# Fitting a nanobody to an acidic helix and its neighboring strands

The target is stage V sporulation protein G from *Methanobrevibacter* sp.; the stretch used here may be only one domain of it. The binder is a nanobody, a single antibody domain that usually grips its target with three loops, CDR1, CDR2 and CDR3. Both the structures and the outcomes below are computed, not measured: they are likely, but unverified, predictions. Residues are numbered sequentially along each chain as shown.

Target sequence: MKKPEKKTESVVKSIEVTRAKQFDNGGVVFDVVINDVTIYGCRVIEYKGGDFVSFPSRKGSDDKYYNHVYVKLTDEDSKEIISQVEKKLEE

Starting nanobody: QVQLVESGGGLVQPRGSLRLSCAASGFTGRLIKMSWYRQAPGKEREMVSTILVMSGITNYSDSVKGRFTISRDNAKNTVYLHMNSLKPEDTAVYYCNALVKGRRPWGQGTQVTVSS

Modelled complex:
Amino acid sequence: MKKPEKKTESVVKSIEVTRAKQFDNGGVVFDVVINDVTIYGCRVIEYKGGDFVSFPSRKGSDDKYYNHVYVKLTDEDSKEIISQVEKKLEE
Amino acid sequence: QVQLVESGGGLVQPRGSLRLSCAASGFTGRLIKMSWYRQAPGKEREMVSTILVMSGITNYSDSVKGRFTISRDNAKNTVYLHMNSLKPEDTAVYYCNALVKGRRPWGQGTQVTVSS
């Protein structure tokens, strides 16, 4: 039996959101330390009714977006980051 | 401007139930946090329940824990307070408060009266 006890292994060992801001247009940006790597300029984006972490990216000459950095997040990792963003916005 | 409209208050007997709603409008983007407070005559306003809207994490005061449930409908920018096992001590004006775009607006309140 393959499934139940097996947990999806996360590469994330630590998460600390260090700054967060909501702009006048409602957009949310934040900085986060993941596994001792500081990532500036992350965003929380809405897609199909859900909220997701978006890592810094650039728009290429082909109009496609290319990440500068990417960390594979489990759903639990994403929820923890977003909750820390929400708490930081309260300060 | 951001507007919060509470509804669902009323007169109810002890051990009854009510559902309050708070609808938020007049902004773009997400609510960050939504909270229910209440104020009984002669008392200070007190926190009842909160929800972090994007993550869904909730908190409750000890006096309502186990009896009240906060929930959200993000598509409608609305939160609900499901109140069960109501007691006379729950009688108060219930206010919603939001955190959005750095502001903390309040609604006008809805009266809940629990009496035998």
């Amino acid at each position: 039996m393959k499934k139940p006890e097996k947990k999806t292994e996360s590469v994330v060992k630590s998460i600390e959101v260090t700054r967060a801001k909501q702009f006048d247009n409602g957009g949310v940006v934040f900085d986060v330390v993941i596994n001792d790597v500081t990532i500036y300029g992350c965003r929380v984006i809405e897609y199909k009714g859900g909220d997701f972490v978006s890592f810094p990216s650039r728009k290429g000459s082909d109009d496609k977006y290319y990440n500068h950095v990417y960390v594979k997040l489990t759903d639990e990792d994403s929820k923890e980051i977003i909750s820390q963003v929400e708490k930081k916005l309260e300060e | 401007q951001v507007q919060l409209v509470e509804s669902g208050g009323g007169l109810v007997q002890p051990r009854g139930s009510l559902r309050l709603s708070c609808a938020a409008s007049g902004f773009t983007g997400r609510l960050i946090k939504m909270s229910w407070y209440r104020q009984a005559p002669g008392k200070e306003r007190e926190m009842v329940s909160t929800i972090l809207v994007m993550s869904g994490i909730t908190n409750y005061s000890d006096s309502v824990k186990g009896r009240f449930t906060i929930s959200r409908d993000n598509a409608k920018n609305t939160v609900y307070l499901h109140m069960n096992s109501l007691k006379p001590e729950d009688t108060a004006v219930y206010y919603c408060n939001a955190l959005v775009k750095g502001r903390r607006p309040w609604g006008q309140g809805t009266q809940v009266t629990v009496s035998s």

In the starting model, the nanobody sat across two neighboring surfaces of the target. One was a helix near the target's end, lined with Lys79, Ile82, Ser83, Glu86, Leu89 and Glu90. The other was made of strands and a loop, including Gln22, Asp24 and Asp51.

CDR1 reached both surfaces. The binder's Arg30 formed a salt bridge (a pairing of opposite charges) with Asp51, and its backbone hydrogen-bonded to Gln22. Ile32 lay against Glu86 and Leu89, while Lys33 paired with Glu90. CDR2 ran along the helix: Leu52, Val53, Met54 and Ser55 all met Glu86, and Ile57 rested on Lys79. In CDR3, Leu99 touched Glu90, Lys101 lay over Asp24, and the side chain of Arg104 hydrogen-bonded to the backbone of Glu90.

Each step below applied one or more edits to the best design so far. An edited design was carried forward only if it was predicted to do better.

## 1. L52I

This edit replaced Leu52, in CDR2, with isoleucine. Predicted binding was far weaker, so the starting design stayed in place. Leu52 had rested against the target's Glu86; with isoleucine, the model no longer settled on a reliable placement. The two side chains are equally greasy and equal in size, differing only in where they branch. The contacts do not explain so large a drop.

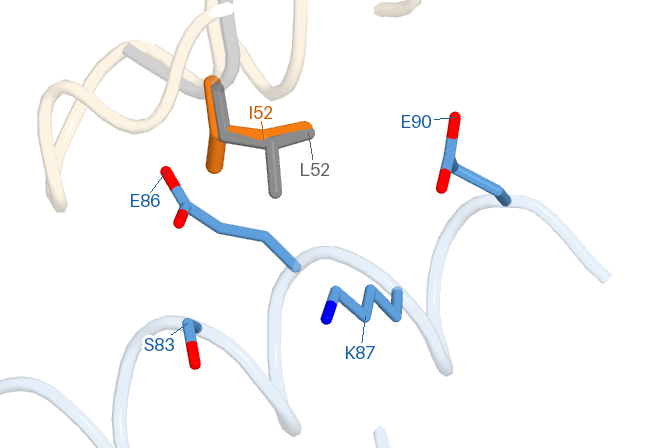
L52I laid onto the earlier design's pose, near target residues Ser83, Glu86, Lys87 and Glu90; the old side chain is gray, the new one orange and the target's residues blue. Here and below, any dashes link polar atoms that lie close in one sampled model; only those that persist from model to model count as bonds in the text.

## 2. S55E

Here Ser55, also in CDR2, became glutamate. The edit is predicted to be severely damaging, and it was not kept. Serine had touched Ile82 and Ser83 and hydrogen-bonded to Glu86 through both its backbone and its side chain. The glutamate variant had no dependable pose. A likely reason is charge: a second negative group beside Glu86 should be repelled.

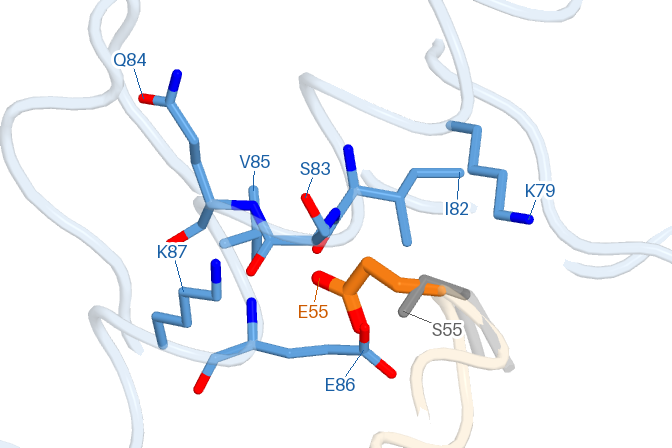
S55E laid onto the earlier design's pose, with target residues including Ile82, Ser83 and Glu86.

## 3. R30L + I32K + S55R

Three edits came together: Arg30 to leucine and Ile32 to lysine in CDR1, and Ser55 to arginine in CDR2. Predicted binding was much reduced, and the best design so far was unchanged. The model lost its confident placement, so no new contacts can be read. The old ones included Arg30's salt bridge with Asp51, Ile32's contact with Leu89 and Ser55's hydrogen bonds to Glu86. Losing the positive charge opposite Asp51 may have hurt, but the trio cannot be separated.

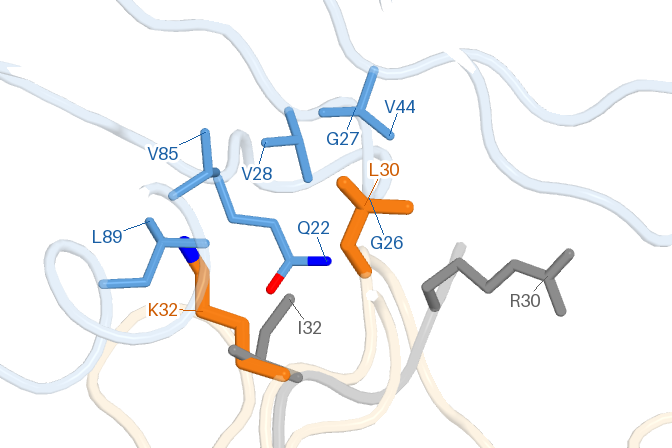
R30L and I32K laid onto the earlier design's pose, near target residues including Gln22, Val28, Val44 and Leu89.

## 4. S55N

Ser55 was edited again, this time alone and to asparagine, which is polar but uncharged. Binding was again predicted to be far weaker, and the edit was dropped. The pose was lost along with serine's contacts to Ile82, Ser83 and Glu86. Since asparagine carries no charge, repulsion cannot be the whole story at this position; its larger side chain may simply fit less well where serine sat.

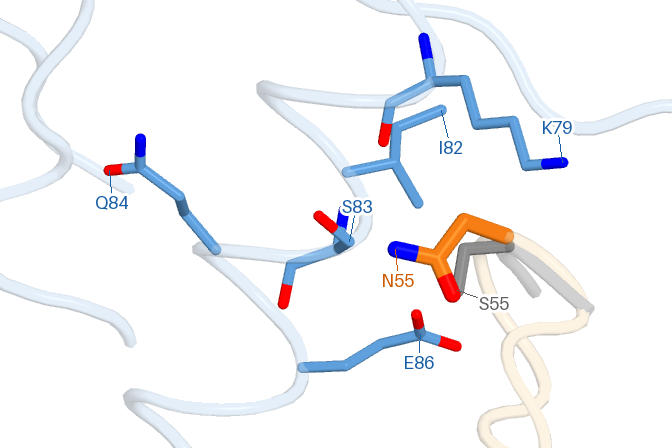
S55N laid onto the earlier design's pose, with target residues including Ile82, Ser83 and Glu86.

## 5. K101Q

This edit turned Lys101, in CDR3, into glutamine. Predicted binding was stronger, and the variant became the best design so far. Lysine had only lain against Asp24. Glutamine's side chain hydrogen-bonded to the backbone of Asp24, and the backbone at 101 now hydrogen-bonded to Gln22. Elsewhere, Arg30 gained contact with Glu46. The added hydrogen bonds are a plausible source of the predicted gain.

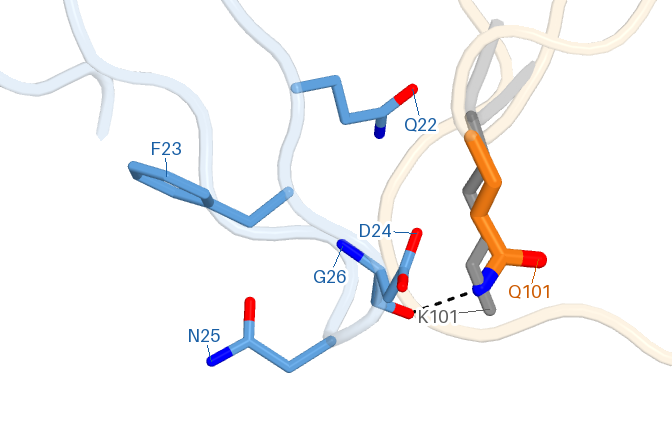
K101Q near target residues Gln22, Phe23, Asp24, Asn25 and Gly26.

## 6. G29D

Gly29, in CDR1, was replaced by aspartate. The edit is predicted to be strongly damaging, so the design from step 5 remained the best. Glycine had only grazed Gln22, Asn25 and Gly26, and aspartate grazed Gly26 alone. Arg30 lost its contact with Glu46, while Met54 gained one with Val44. These small shifts do not account for the size of the loss.

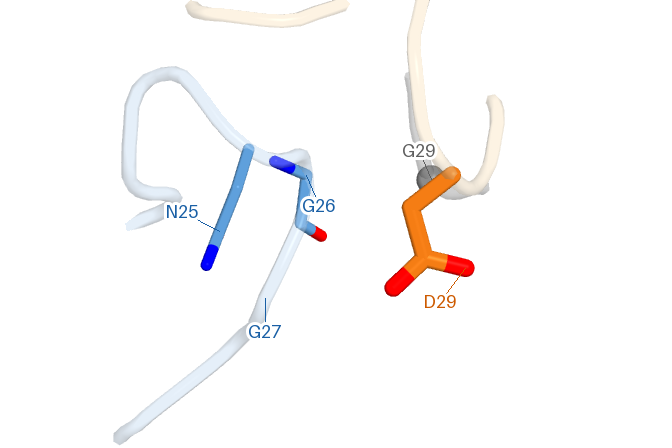
G29D near target residues Asn25, Gly26 and Gly27.

## 7. R103Q

In CDR3, Arg103 became glutamine. Predicted binding was essentially unchanged, and the edit was not carried forward. Neither side chain made a steady contact with the target, so trading a positive charge for a neutral polar group probably had little to act on.

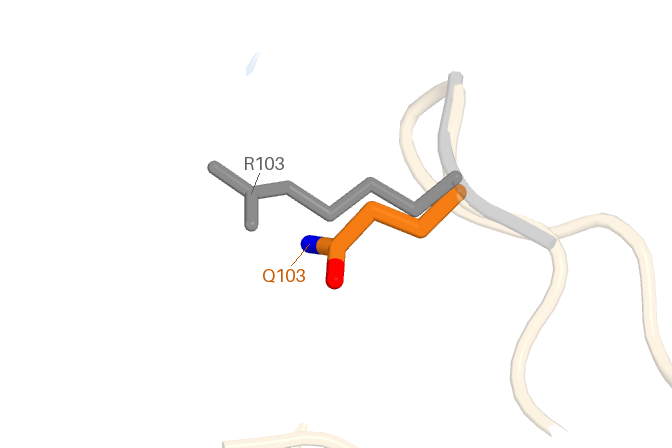
R103Q, with no target residue close enough to be drawn.

## 8. G29Y + R30L + I32E

This step rewrote much of CDR1: Gly29 to tyrosine, Arg30 to leucine and Ile32 to glutamate. The result was a much weaker predicted binder, and it was set aside. No reliable pose remained. Before the edits, Arg30 had paired with Asp51 and touched Glu46, and Ile32 had lain against Gln22, Glu86 and Leu89. A glutamate near Glu86 would be expected to meet repulsion, though the share of each edit is unknown.

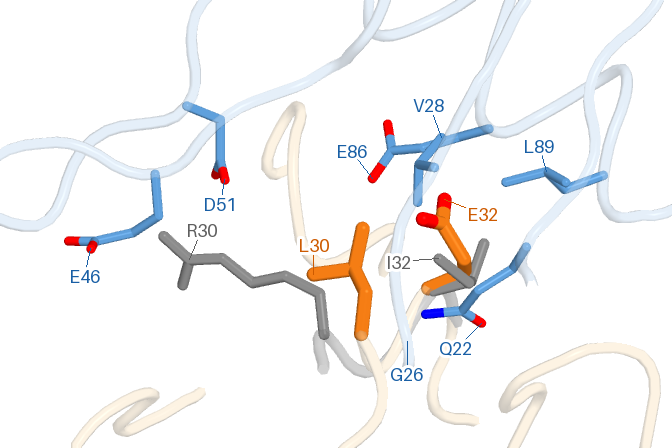
R30L and I32E laid onto the earlier design's pose, near target residues including Glu46, Asp51, Glu86 and Leu89.

## 9. Q101R

Position 101 was revisited, with glutamine changed to arginine. The edit is predicted to be tolerated, with no real gain, so glutamine stayed. Arginine kept both hydrogen bonds, from its backbone to Gln22 and from its side chain to the backbone of Asp24, and also lay against both residues. Keeping those bonds may be why predicted binding held; the extra contact brought no visible benefit.

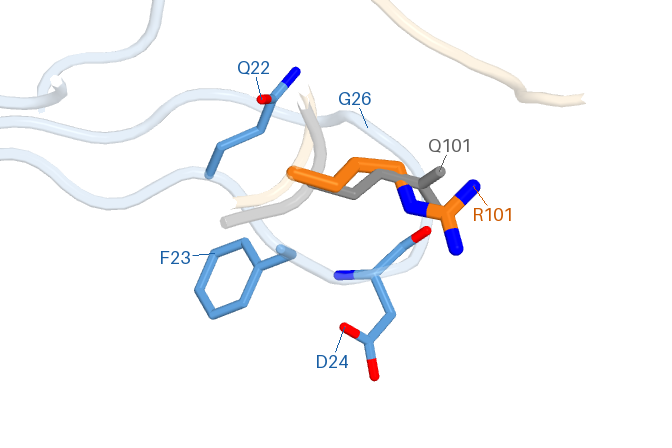
Q101R near target residues Gln22, Phe23, Asp24 and Gly26.

## 10. S55G + V100N + Q101L

One CDR2 edit, Ser55 to glycine, was combined with two in CDR3, Val100 to asparagine and Gln101 to leucine. Predicted binding fell sharply, and the combination was rejected. The pose became unreliable. Glycine has no side chain with which to replace serine's hydrogen bond to Glu86, which may have contributed. Val100 had only skimmed Gln22, whereas Gln101 had held Gln22 and Asp24. This step alone cannot say which edit did the harm.

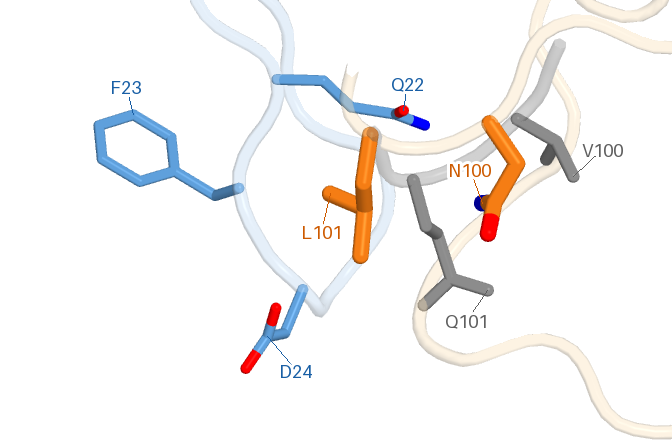
V100N and Q101L near target residues Gln22, Phe23 and Asp24.

## 11. T28D + R30K + I32V

Three CDR1 edits were made: Thr28 to aspartate, Arg30 to lysine and Ile32 to valine. As a group they left predicted binding unchanged, and the best design so far was retained. Asp28 lay against Asn25. Lys30 kept the salt bridge with Asp51 and the backbone bond to Gln22, and added a salt bridge with Glu46. Val32 still met Glu86 and Leu89 but lost Gln22. The group largely preserved charge at 30 and greasiness at 32, a likely reason it was tolerated.

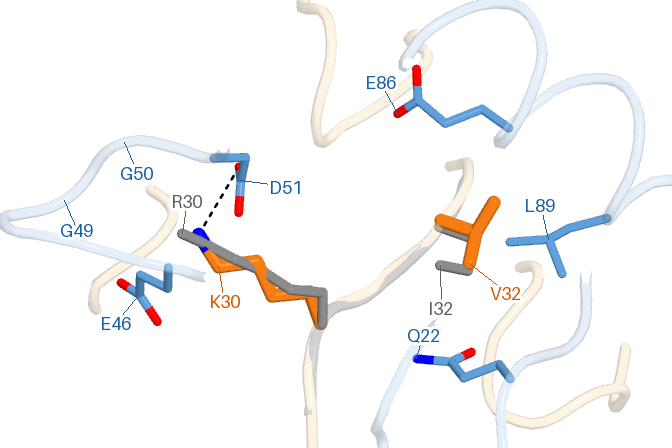
R30K and I32V near target residues including Gln22, Glu46, Asp51, Glu86 and Leu89.

## 12. L52Q + V53M + R103Q

Two CDR2 edits, Leu52 to glutamine and Val53 to methionine, were joined by Arg103 to glutamine in CDR3. The set is predicted to be advantageous, and all three edits were carried forward. Gln52 stayed against Glu86 and hydrogen-bonded to Glu90, though it gave up leucine's contacts with Lys87 and Glu90. Met53 kept the same backbone bond to Glu86, and Gln103 still touched nothing steadily. As R103Q had made no difference alone, the predicted gain more likely came from the CDR2 pair. A polar side chain at 52 suits this charged stretch of helix, but the pair was not separated.

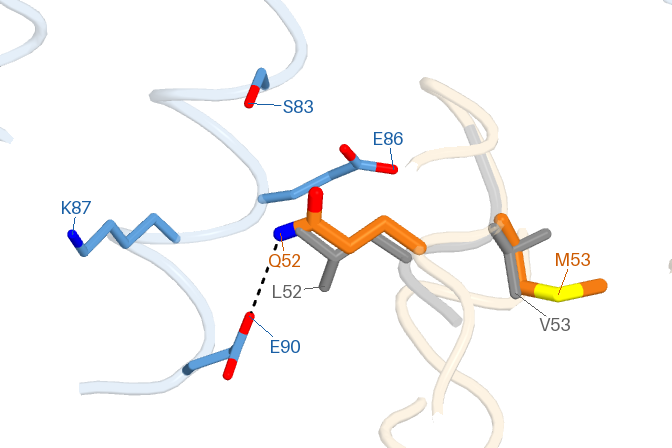
L52Q and V53M near target residues Ser83, Glu86, Lys87 and Glu90.

## 13. T28P + I57Y + V100S

This step placed one edit in each loop: Thr28 to proline, Ile57 to tyrosine and Val100 to serine. Predicted binding was about the same, and none was kept. Pro28 still rested on Asn25, and Ser100 still only brushed Gln22. Tyr57 gained contact with Lys79 and Ser83, where isoleucine had just grazed Ser83. Gln52 also picked up a hydrogen bond to Ser83. More contacts, then, did not translate into a better predicted outcome, and the model does not show why.

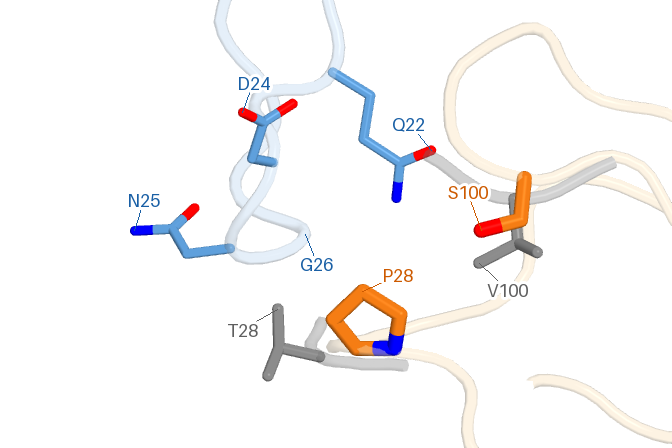
T28P and V100S near target residues Gln22, Asp24, Asn25 and Gly26.

## 14. Q101L

Gln101 was changed to leucine, now without companions. Predicted binding improved, and leucine was carried forward. The backbone bond to Gln22 survived. The side chain's hydrogen bond to Asp24 was gone, replaced by contact with Gln22 and Asp24; Gln52 also lost its bond to Glu90. A greasy side chain gives up little when it leaves water, which may favor it here. Because leucine did well alone, the loss in step 10 more likely came from S55G, V100N or both.

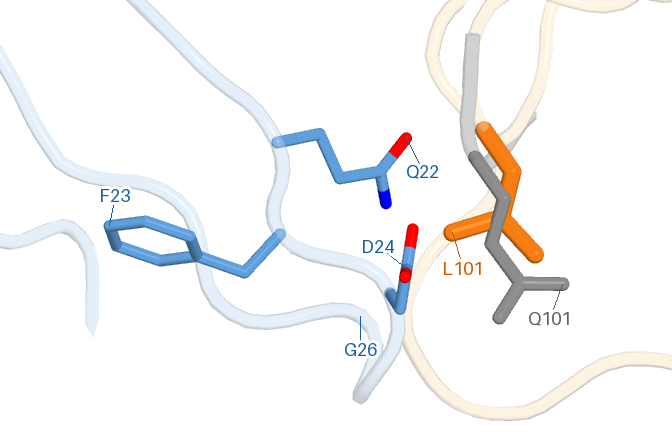
Q101L near target residues Gln22, Phe23, Asp24 and Gly26.

## 15. K33Y

Lys33, in CDR1, was replaced by tyrosine. The edit is predicted to be tolerated but not helpful, so lysine remained. Lysine had formed a salt bridge with Glu90. Tyrosine hydrogen-bonded to Glu90 instead and lay against both Glu86 and Glu90. One polar interaction seems to have stood in for the other.

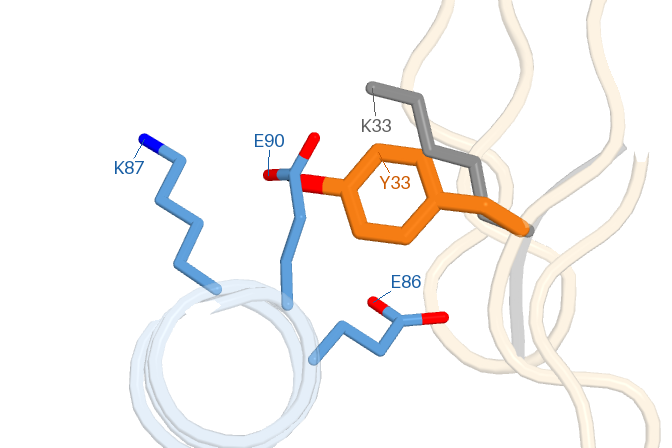
K33Y near target residues Glu86, Lys87 and Glu90.

## 16. R104A

At the end of CDR3, Arg104 was cut back to alanine. Predicted binding was drastically reduced, and arginine was kept. Its side chain had hydrogen-bonded to the backbone of Glu90. Alanine cannot make that bond, which probably contributed to the model losing its settled pose.

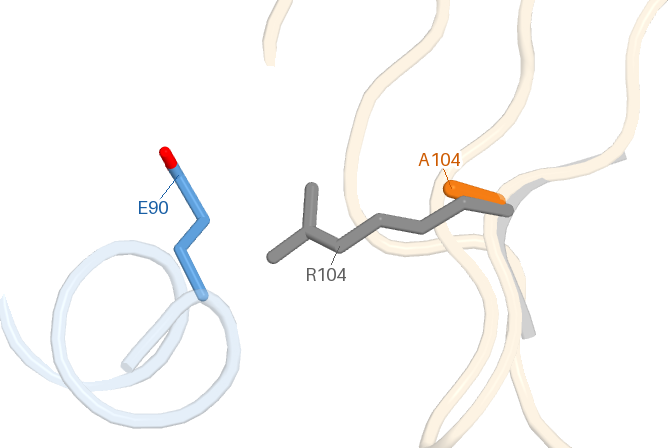
R104A laid onto the earlier design's pose, near target residue Glu90.

## 17. R30G + I32H + R104K

Two CDR1 edits, Arg30 to glycine and Ile32 to histidine, were paired with Arg104 to lysine in CDR3. The combination is predicted to be highly damaging, and it was discarded. No trustworthy placement survived. Glycine cannot form Arg30's salt bridge with Asp51, a probable cost, but the effects of histidine and lysine cannot be told apart from it.

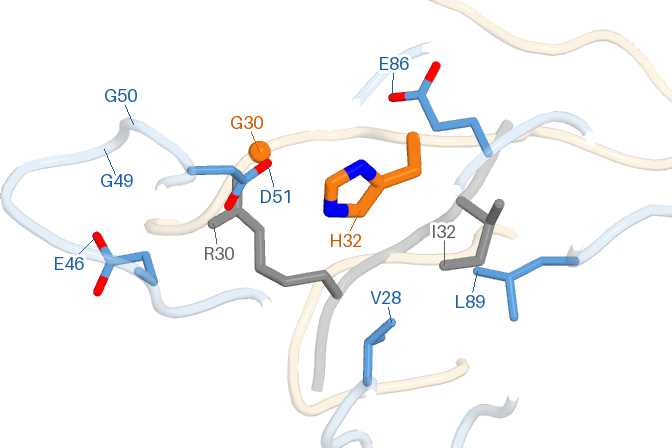
R30G and I32H near target residues including Glu46, Asp51, Glu86 and Leu89.

## 18. R104F

Arg104 was edited once more, to phenylalanine. Predicted binding was again far weaker, leaving the design from step 14 as the best. Phenylalanine is large but has no polar group to replace arginine's hydrogen bond to the backbone of Glu90. Bulk alone was apparently no substitute in the model.

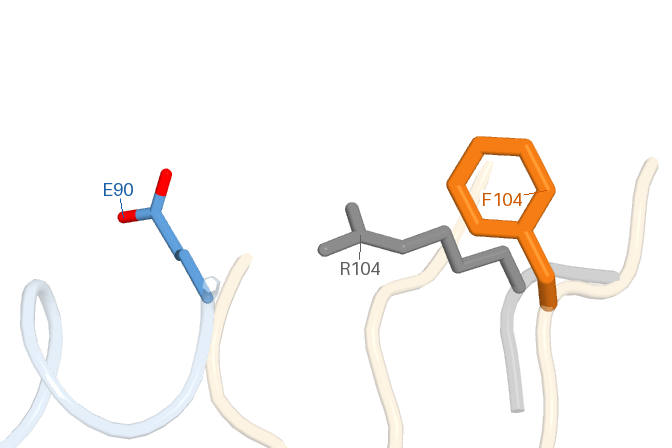
R104F laid onto the earlier design's pose, near target residue Glu90.

## The final design

The overall best was the design from step 14. It differs from the start by L52Q + V53M + K101L + R103Q, and its predicted binding is far stronger than the starting design's.

Final nanobody: QVQLVESGGGLVQPRGSLRLSCAASGFTGRLIKMSWYRQAPGKEREMVSTIQMMSGITNYSDSVKGRFTISRDNAKNTVYLHMNSLKPEDTAVYYCNALVLGQRPWGQGTQVTVSS

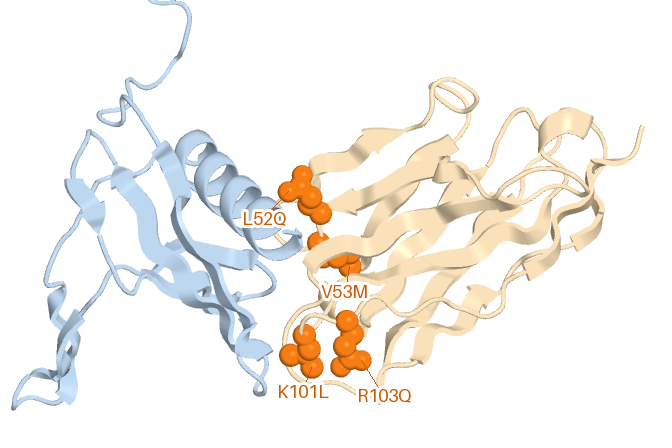
The whole final complex, with the target in pale blue, the binder in pale orange and the side chains that differ from the start as orange spheres.

## What this target wants from a binder

The predictions favor a binder that holds the helix around Glu86 and Glu90 while also reaching Gln22, Asp24 and Asp51.

The clearest demands are at 104 and 55. Arginine at 104 holds the backbone of Glu90, and both alanine and phenylalanine were predicted to be damaging there on their own; lysine did poorly only in company, so it remains unsettled. Serine at 55 meets Glu86, and glutamate and asparagine were each predicted to be damaging alone. Arginine and glycine also appeared there in groups that fared badly.

At 101, leucine was favored over glutamine, arginine matched glutamine, and the original lysine was less favored than glutamine. At 52, isoleucine is best avoided, while glutamine looks promising, though its predicted gain was shared with methionine at 53.

In CDR1, a positive charge at 30 suits Asp51, and a greasy side chain at 32 suits Leu89; lysine and valine were tolerated there together. Replacements that broke this pattern were predicted to do badly, but always in groups. Position 33 accepts lysine or tyrosine, both able to engage Glu90. Glycine at 29 is best kept, since aspartate alone was predicted to be damaging for reasons the contacts leave open.

Position 103 appears free to vary, and edits at 28 and 57 were tolerated within groups. The broader lesson is to protect the few residues that anchor the pose, avoid adding negative charge beside Glu86, and not assume that extra contacts will improve predicted binding.